Mutating a minibinder against a Halobacterial output domain-containing protein

The target is a Halobacterial output domain-containing protein from Microbacteriaceae.

Target sequence: MSNATAPSPEDQRLHLTSILISSLPPTLFTADAPDRYTVEAVFNRPVEREEVIEIESTRTRDVLTETGHSTVELKVSDRRLEIANTSLEELRDGLATVITDILDHISEESQNARDEVISRAERAASQEHDRVVAVELLAMSVDFESTDETKRRSEGLVRVWEDEGGDPGRN

Starting binder sequence: SFYKIFTPEQEASLPALLREYDAWFRRTGLGYERLPAEIRYAAYDLALSPKDLNRVYEERKRAAA

Structure prediction before any mutation:
């Protein structure tokens, strides 16, 4: 809600920006082209350790299998995603979208976890604030008045009430 | 043999990166596998792996000779 919490570059949604052309077989579009090969793509930022774990997880493998890409294996190296056992055509025809959705989900879960930590801290701070205010109000209500002073004030008030026949405080 | 088409923005950034790479290489004698993060990430911003950066460096050095 405020500019004070604008995300850092590492907090940006993780995604792929480009393919490393040099990672491709030099035989593509020749008679010697392999049917399947590794494509390396570049991330928009360095990948966090927890993100690497999720990208390389069995959950990710299950998604690739469920979407028809069971041969594909993902590995993070430096700021690159190695997309093994695929083709540029498979990437174009659906796999690139599947991978993007996986990365979006991982980024969203990481952000939600961060937001929950912040939210818990904010709730704790608000609760502490409320506690301090309540303590201050209670403390301000303490009156260091002797029993004699209290009695004199109360008796004066009661005495006025009794003397005026039941309606002393109308004024 | 390294073929990459750079955008005009990338071509504008490339000379400074290659100078940094050259200075680092001359200072350290290390191979591109040991590139510090600063240079390595600048290369990735241009869609270059460390190996690619070295290939571009060698090709441009040769062309300038």
């Amino acid at each position: 809600m405020s500019n004070a919490t604008a995300p850092s570059p590492e907090d940006q949604r993780l995604h792929l920006t480009s393919i490393l052309i040099s990672s491709l077989p030099p035989t593509l579009f020749t008679a010697d082209a392999p049917d399947r090969y590794t494509v390396e793509a570049v991330f928009n930022r360095p990948v966090e350790r927890e993100e690497v774990i999720e990208i390389e997880s069995t959950r990710t493998r299950d998604v690739l299998t469920e979407t028809g890409h069971s041969t594909v294996e993902l590995k993070v190296s430096d700021r690159r995603l190695e997309i093994a056992n695929t083709s540029l055509e498979e990437l174009r025809d659906g796999l690139a979208t599947v991978i993007t959705d996986i990365l979006d989900h991982i980024s969203e879960e990481s952000q939600n976890a961060r937001d929950e930590v912040i939210s818990r801290a904010e709730r704790a701070a608000s609760q502490e604030h409320d506690r301090v205010v309540a303590v201050e109000l209670l403390a301000m209500s303490v009156d260091f008045e002797s029993t004699d002073e209290t009695k004199r004030r109360s008796e004066g008030l009661v005495r006025v009430w009794e003397d005026e026949g039941g309606d002393p405080g109308r004024n | 043999s390294f073929y990459k088409i750079f955008t005009p923005e990338q071509e504008a950034s490339l000379p400074a990166l290659l100078r940094e790479y050259d200075a680092w290489f001359r200072r350290t004698g290390l191979g591109y596998e040991r590139l510090p993060a600063e240079i390595r990430y600048a290369a990735y911003d241009l869609a270059l792996s460390p190996k690619d950066l070295n290939r571009v460096y060698e090709e441009r050095k040769r062309a300038a000779a």

All structures and outcomes here are computed predictions, and no binding has been measured.

Trial 1 puts alanine in place of the binder's Arg40 and glutamate in place of its Tyr44. The variant is predicted to perform far worse than the running best, here the starting design. Arg40 originally forms a salt bridge with target Asp78, while Tyr44 lies against target Val42, Asp78, Arg79 and Arg80, hydrogen bonding to Asp78 and Arg80. Without these two side chains from its second helix, the binder has no reliable placement.

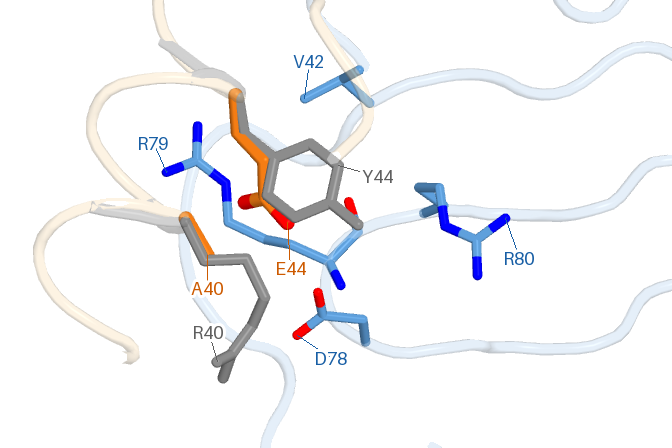
Glutamate for Tyr44 and alanine for Arg40 are overlaid on the earlier pose, with old side chains gray, new ones orange and target Val42, Asp78, Arg79 and Arg80 blue. These views use one predicted model apiece and draw its polar contacts as dashes; the text follows the consensus of the predictions, so the two can differ.

Trial 2 puts leucine in place of both Phe2 and Arg40, glutamate in place of Asp45 and serine in place of Asp52. Carrying these, the binder is greatly impaired in predicted binding. In the running best, Phe2 in the opening loop touches target Ser22, Asp52 in the third helix hydrogen bonds to that serine, and Asp45 in the second helix pairs with target Arg79. The variant's position is uncertain, and no single mutation can be blamed.

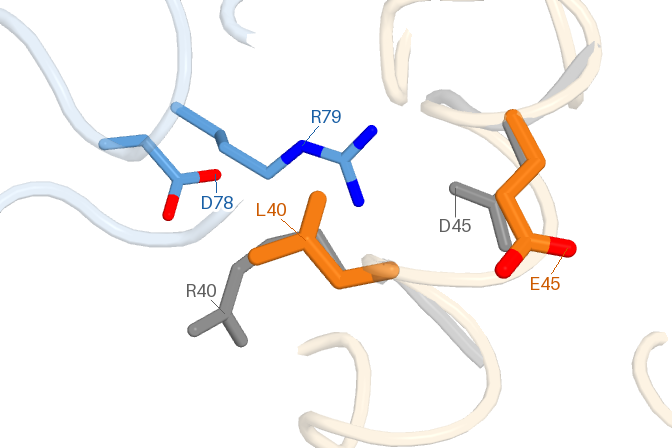
Leucine for Arg40 and glutamate for Asp45 are overlaid on the earlier pose beside target Asp78 and Arg79.

Trial 3 puts threonine in place of Phe2 and tryptophan in place of Tyr44. This sequence is expected to bind much more loosely. Threonine offers target Ser22 less surface, and tryptophan is bulkier than tyrosine and lacks its hydroxyl. Either could matter, but the new contacts cannot be established.

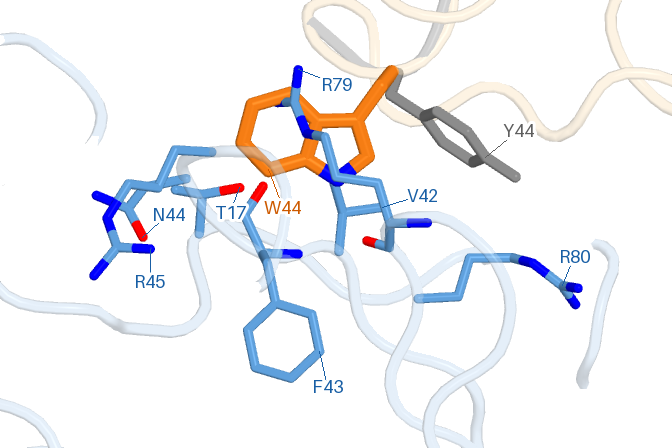
Tryptophan for Tyr44 is overlaid on the earlier pose near target residues including Val42, Arg79 and Arg80.

Trial 4 puts tyrosine in place of Phe2, tryptophan in place of Tyr44, methionine in place of Leu48 and glutamate in place of Asp52. For predicted binding, the set is strongly detrimental. Leu48, in a loop, only grazes target Leu20, whereas the other three make firmer contacts. Each replacement keeps its broad chemical class, yet no dependable complex emerges, suggesting that exact shape matters.

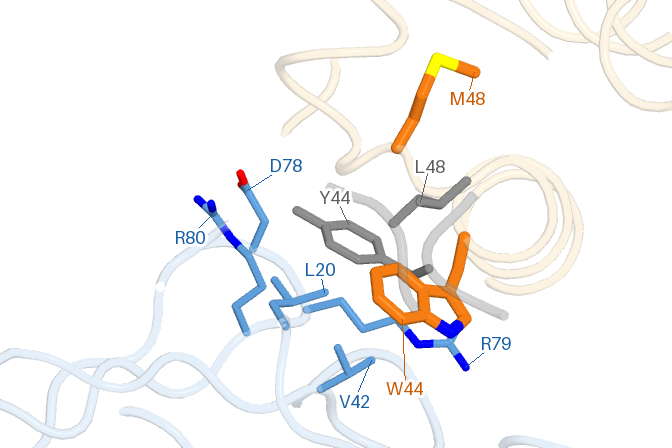
Tryptophan for Tyr44 and methionine for Leu48 appear with target Leu20, Val42 and Asp78 to Arg80.

Trial 5 puts glutamine in place of Arg40 and aspartate in place of Tyr44. What this produces is much weaker computed binding. The binder again lacks a convincing placement. As in trial 1, it gives up a positive charge and an aromatic ring and gains an acid, which target Asp78 may repel.

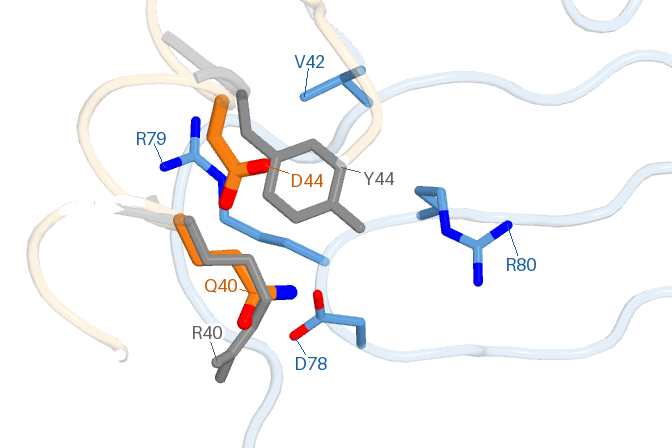
Aspartate for Tyr44 and glutamine for Arg40 are overlaid on the earlier pose beside target Val42 and Asp78 to Arg80.

Trial 6 puts asparagine in place of Tyr41 and glycine in place of Ala47. The variant is predicted to perform better than the running best, and both mutations are kept. Tyr41, in the second helix, rests against target Pro46 and Arg79, while the smaller asparagine hydrogen bonds to that arginine. Loop position 47 skims target Ser18 and Leu20 either way, and binder Arg40 stops packing against target Asp78. The new hydrogen bond is a plausible cause, although the two mutations are not tested separately.

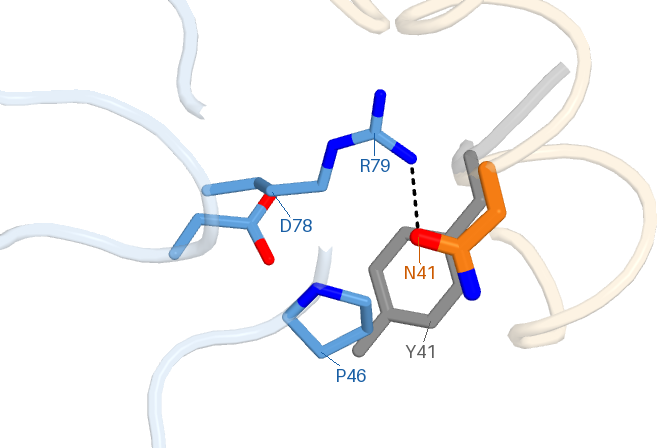
Asparagine for Tyr41 appears with target Pro46, Asp78 and Arg79.

Trial 7 puts glutamate in place of both Tyr3 and Ala23, threonine in place of Ser13 and glycine in place of Leu30. With these, the binder is improved in modelled binding and becomes the running best. Positions 3 and 30 lie in loops and 13 and 23 in the first helix, and none holds a lasting target contact before or after. Binder Phe2, however, gains hydrophobic contacts with target Ile21 and Leu24, so the benefit may be indirect.

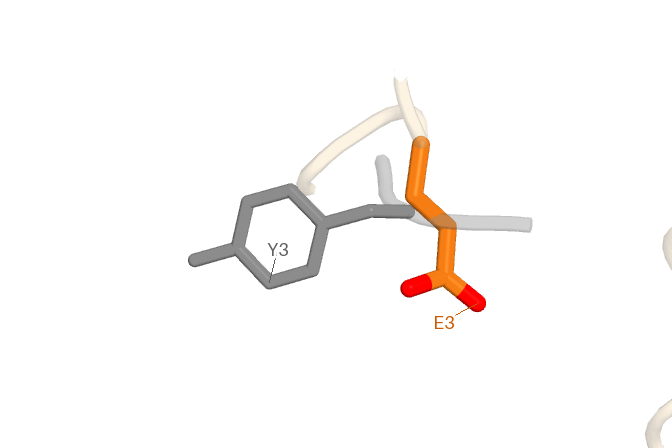
Glutamate for Tyr3 is shown, with no target residue near enough to draw.

Trial 8 puts phenylalanine in place of Tyr44 and serine in place of Asp52. The resulting sequence is predicted to bind far more loosely. Phenylalanine keeps the ring but has no hydroxyl for hydrogen bonding, and serine may be too short to reach target Ser22. With no trustworthy structure of the complex, both explanations remain open.

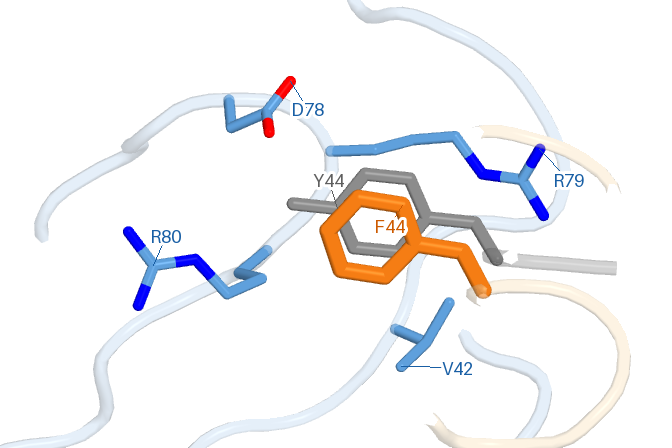
Phenylalanine for Tyr44 appears with target Val42 and Asp78 to Arg80.

Trial 9 puts methionine in place of Tyr44 and glutamine in place of Leu48. As far as computed binding goes, the pair is highly detrimental. Methionine still lies against target Val42, Arg79 and Arg80, but loses the tyrosine's hydrogen bonds and its contact with target Asp78. Glutamine brushes target Leu20 much as leucine does, so position 44 is the likelier cause.

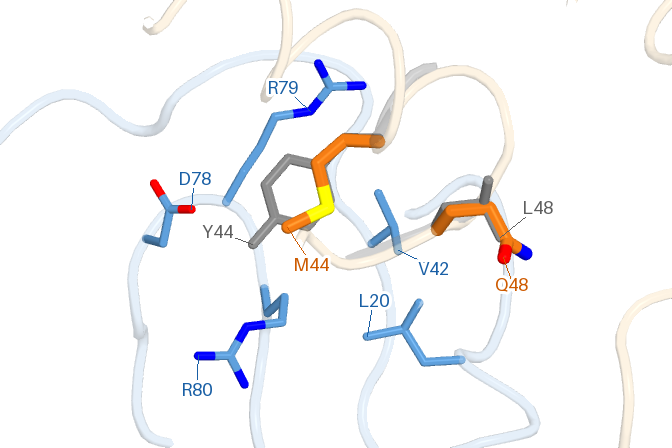
Methionine for Tyr44 and glutamine for Leu48 appear with target Leu20, Val42 and Asp78 to Arg80.

Trial 10 puts glutamine in place of Tyr44 and histidine in place of Asp52. The result is far weaker predicted binding, with no clear docking position. Glutamine can hydrogen bond but has no broad ring to lay against target Val42 and the nearby arginines, and histidine may not reproduce the bond to target Ser22.

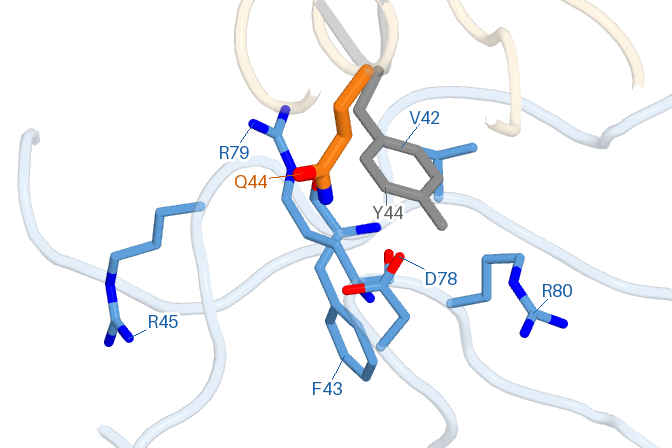
Glutamine for Tyr44 is overlaid on the earlier pose near target residues including Val42 and Asp78 to Arg80.

Trial 11 puts methionine in place of Phe2 and leucine in place of Tyr44. This variant is expected to perform far worse than the running best. It loses the ring touching target Ile21 and Leu24 as well as the one beside target Val42, and cannot be placed reliably. Hydrophobicity alone seems insufficient at one or both positions.

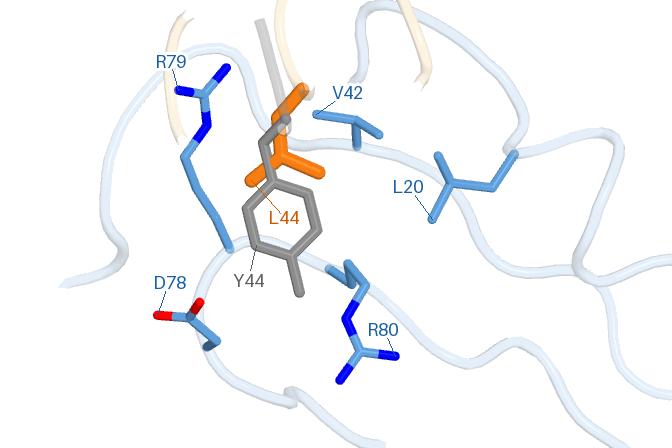
Leucine for Tyr44 appears with target Leu20, Val42 and Asp78 to Arg80.

Trial 12 puts lysine in place of Asn41, asparagine in place of Asp45, valine in place of Leu48 and glutamine in place of Asp52. So altered, the binder is severely impaired in predicted binding. The running best holds target Arg79 through Asn41 hydrogen bonds, including a backbone bond, and the Asp45 salt bridge. The new contacts are uncertain, but removing an acid and adding a positive charge probably suits that arginine poorly.

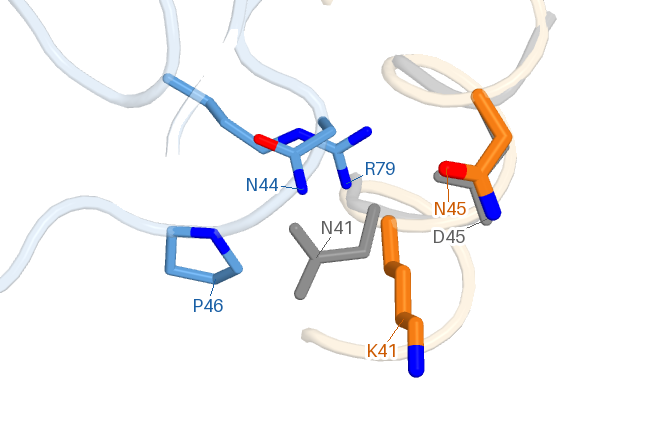
Lysine for Asn41 and asparagine for Asp45 are overlaid on the earlier pose beside target Asn44, Pro46 and Arg79.

Trial 13 puts glutamine in place of Asn41 and lysine in place of Asp45. This sequence is modelled as binding much more loosely, without a settled orientation. Both partners of target Arg79 change: the longer amide may misalign the hydrogen bond, and lysine would turn attraction into repulsion.

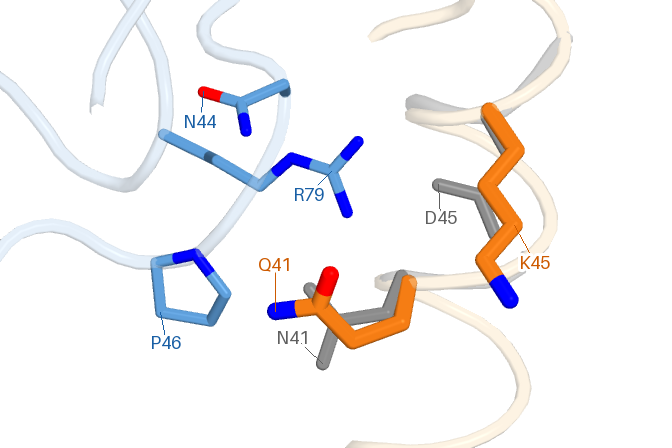
Glutamine for Asn41 and lysine for Asp45 are overlaid on the earlier pose beside target Asn44, Pro46 and Arg79.

Trial 14 puts glutamate in place of Pro15 and isoleucine in place of Leu48. For predicted binding the pair is beneficial, and both are carried forward. Position 15 makes no persistent target contact, and position 48 still only grazes target Leu20, so their own contacts do not explain the gain. Elsewhere, binder Phe2 picks up target Leu28, while the backbone hydrogen bond between binder Asn41 and target Arg79 disappears. Removing a proline may steady the first helix.

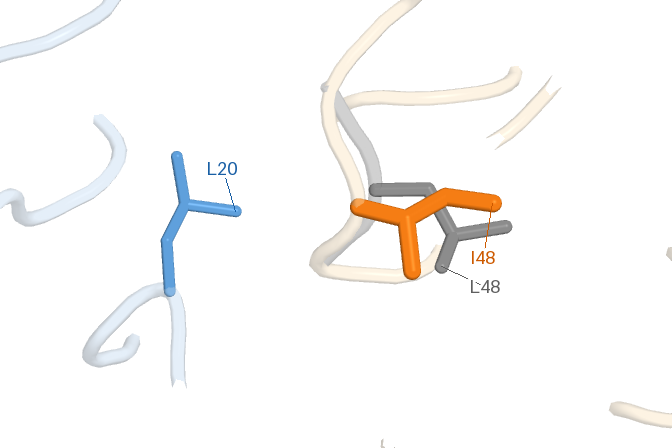
Isoleucine for Leu48 appears with target Leu20.

Trial 15 puts threonine in place of Lys4 and tyrosine in place of Asp52. These mutations produce weaker computed binding. Lys4, in the opening loop, leans on target Ile21, a contact threonine does not maintain. Tyrosine rests against target Ser22 without the aspartate's hydrogen bond, and binder Phe2 loses target Leu28. Any of these losses could contribute.

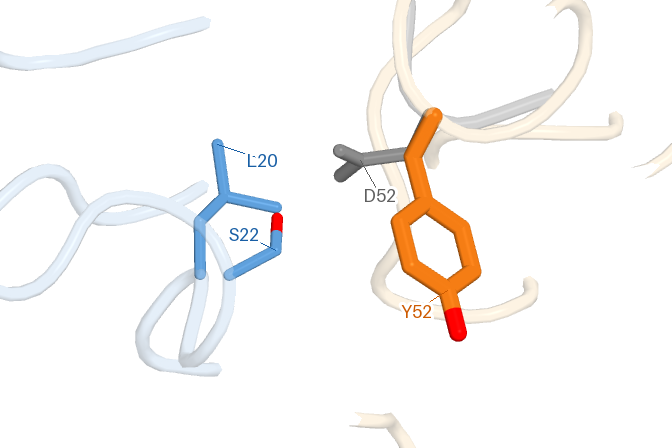
Tyrosine for Asp52 appears with target Leu20 and Ser22.

Trial 16 puts glutamine in place of both Asp45 and Arg55. The variant is predicted to perform far worse than the running best, and its placement is unresolved. Arg55, in the third helix, hardly reaches target Ser22, so losing the salt bridge from Asp45 to target Arg79 is the more plausible cause.

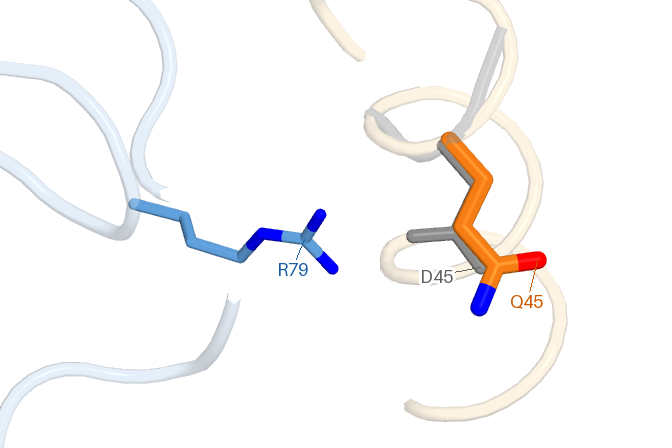
Glutamine for Asp45 is overlaid on the earlier pose beside target Arg79.

Trial 17 puts arginine in place of Phe2 and tryptophan in place of Tyr44. Carrying both, the binder is impaired in expected binding. Phe2 nestles among target Ile21, Leu24, Pro26 and Leu28, of which arginine keeps only Pro26. Tryptophan retains the tyrosine's packing partners and adds target Leu20, but loses the hydrogen bond to target Asp78. The drop is smaller than with tryptophan in trials 3 and 4, so the rest of the sequence appears to matter.

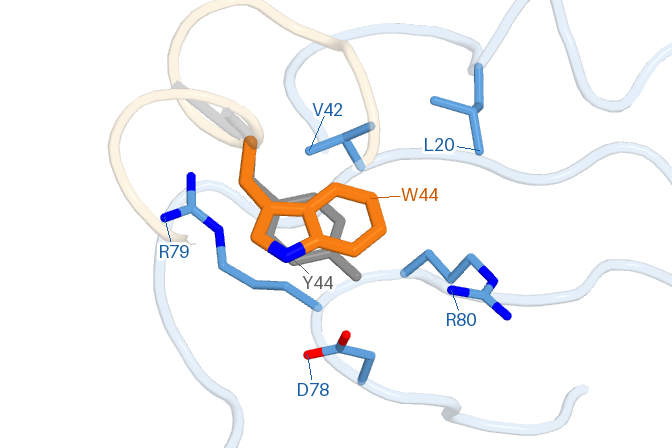
Tryptophan for Tyr44 appears with target Leu20, Val42 and Asp78 to Arg80.

Trial 18 puts glutamine in place of Phe2, phenylalanine in place of Glu3, leucine in place of Gly47 and arginine in place of Pro50. The sequence containing them is predicted to bind far more loosely. Glutamine lets go of the target's hydrophobic patch, and position 50, in the third helix, loses a faint contact with target Asp78. Phe3 now rests on target Ser22 and Leu47 on target Ser18 and Val42, where their predecessors make only glancing contacts with the target, but this apparently does not compensate.

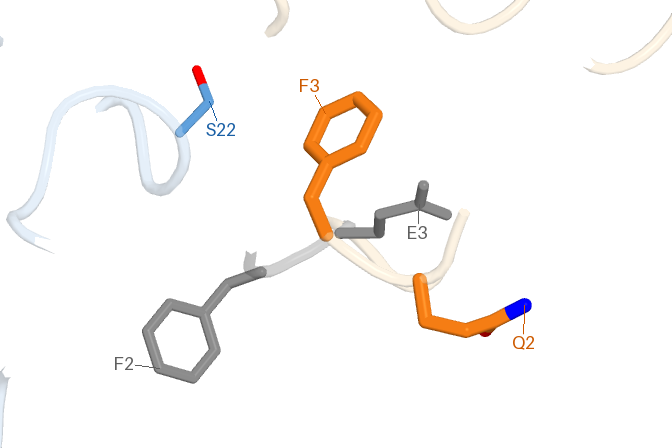
Glutamine for Phe2 and phenylalanine for Glu3 appear near target Ser22, with the old binder overlaid on the new pose.

The best design overall comes from trial 14 and is predicted to bind far better than the start. It carries Asn41 and Gly47 from trial 6, Glu3, Thr13, Glu23 and Gly30 from trial 7, and Glu15 and Ile48 from trial 14.

Final binder sequence: SFEKIFTPEQEATLEALLREYDEWFRRTGGGYERLPAEIRNAAYDLGISPKDLNRVYEERKRAAA

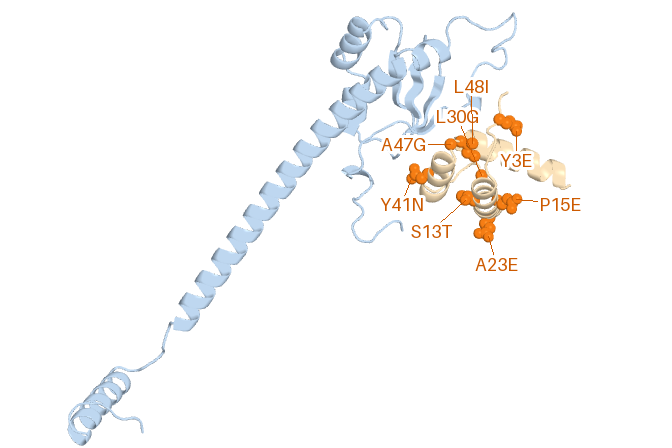
The final complex shows the target in pale blue and the binder in pale orange, with side chains that differ from the start as orange spheres.

The predictions favor a binder that grips two areas of this target. Around target Val42 and Asp78 to Arg80, they favor tyrosine at binder position 44 for both packing and hydrogen bonding, with aspartate at 45 and a short amide at 41 to hold target Arg79. Along target Ile21 to Leu28, they favor phenylalanine at binder position 2 for the hydrophobic patch, lysine at 4 against target Ile21, and aspartate at 52 to hydrogen bond with target Ser22. Because the mutations come in groups, these preferences are inferences. They argue against replacing Tyr44, neutralizing or reversing the charge at 45, making position 2 polar or giving up Asp52, and they leave more freedom at the rim of the interface and away from it.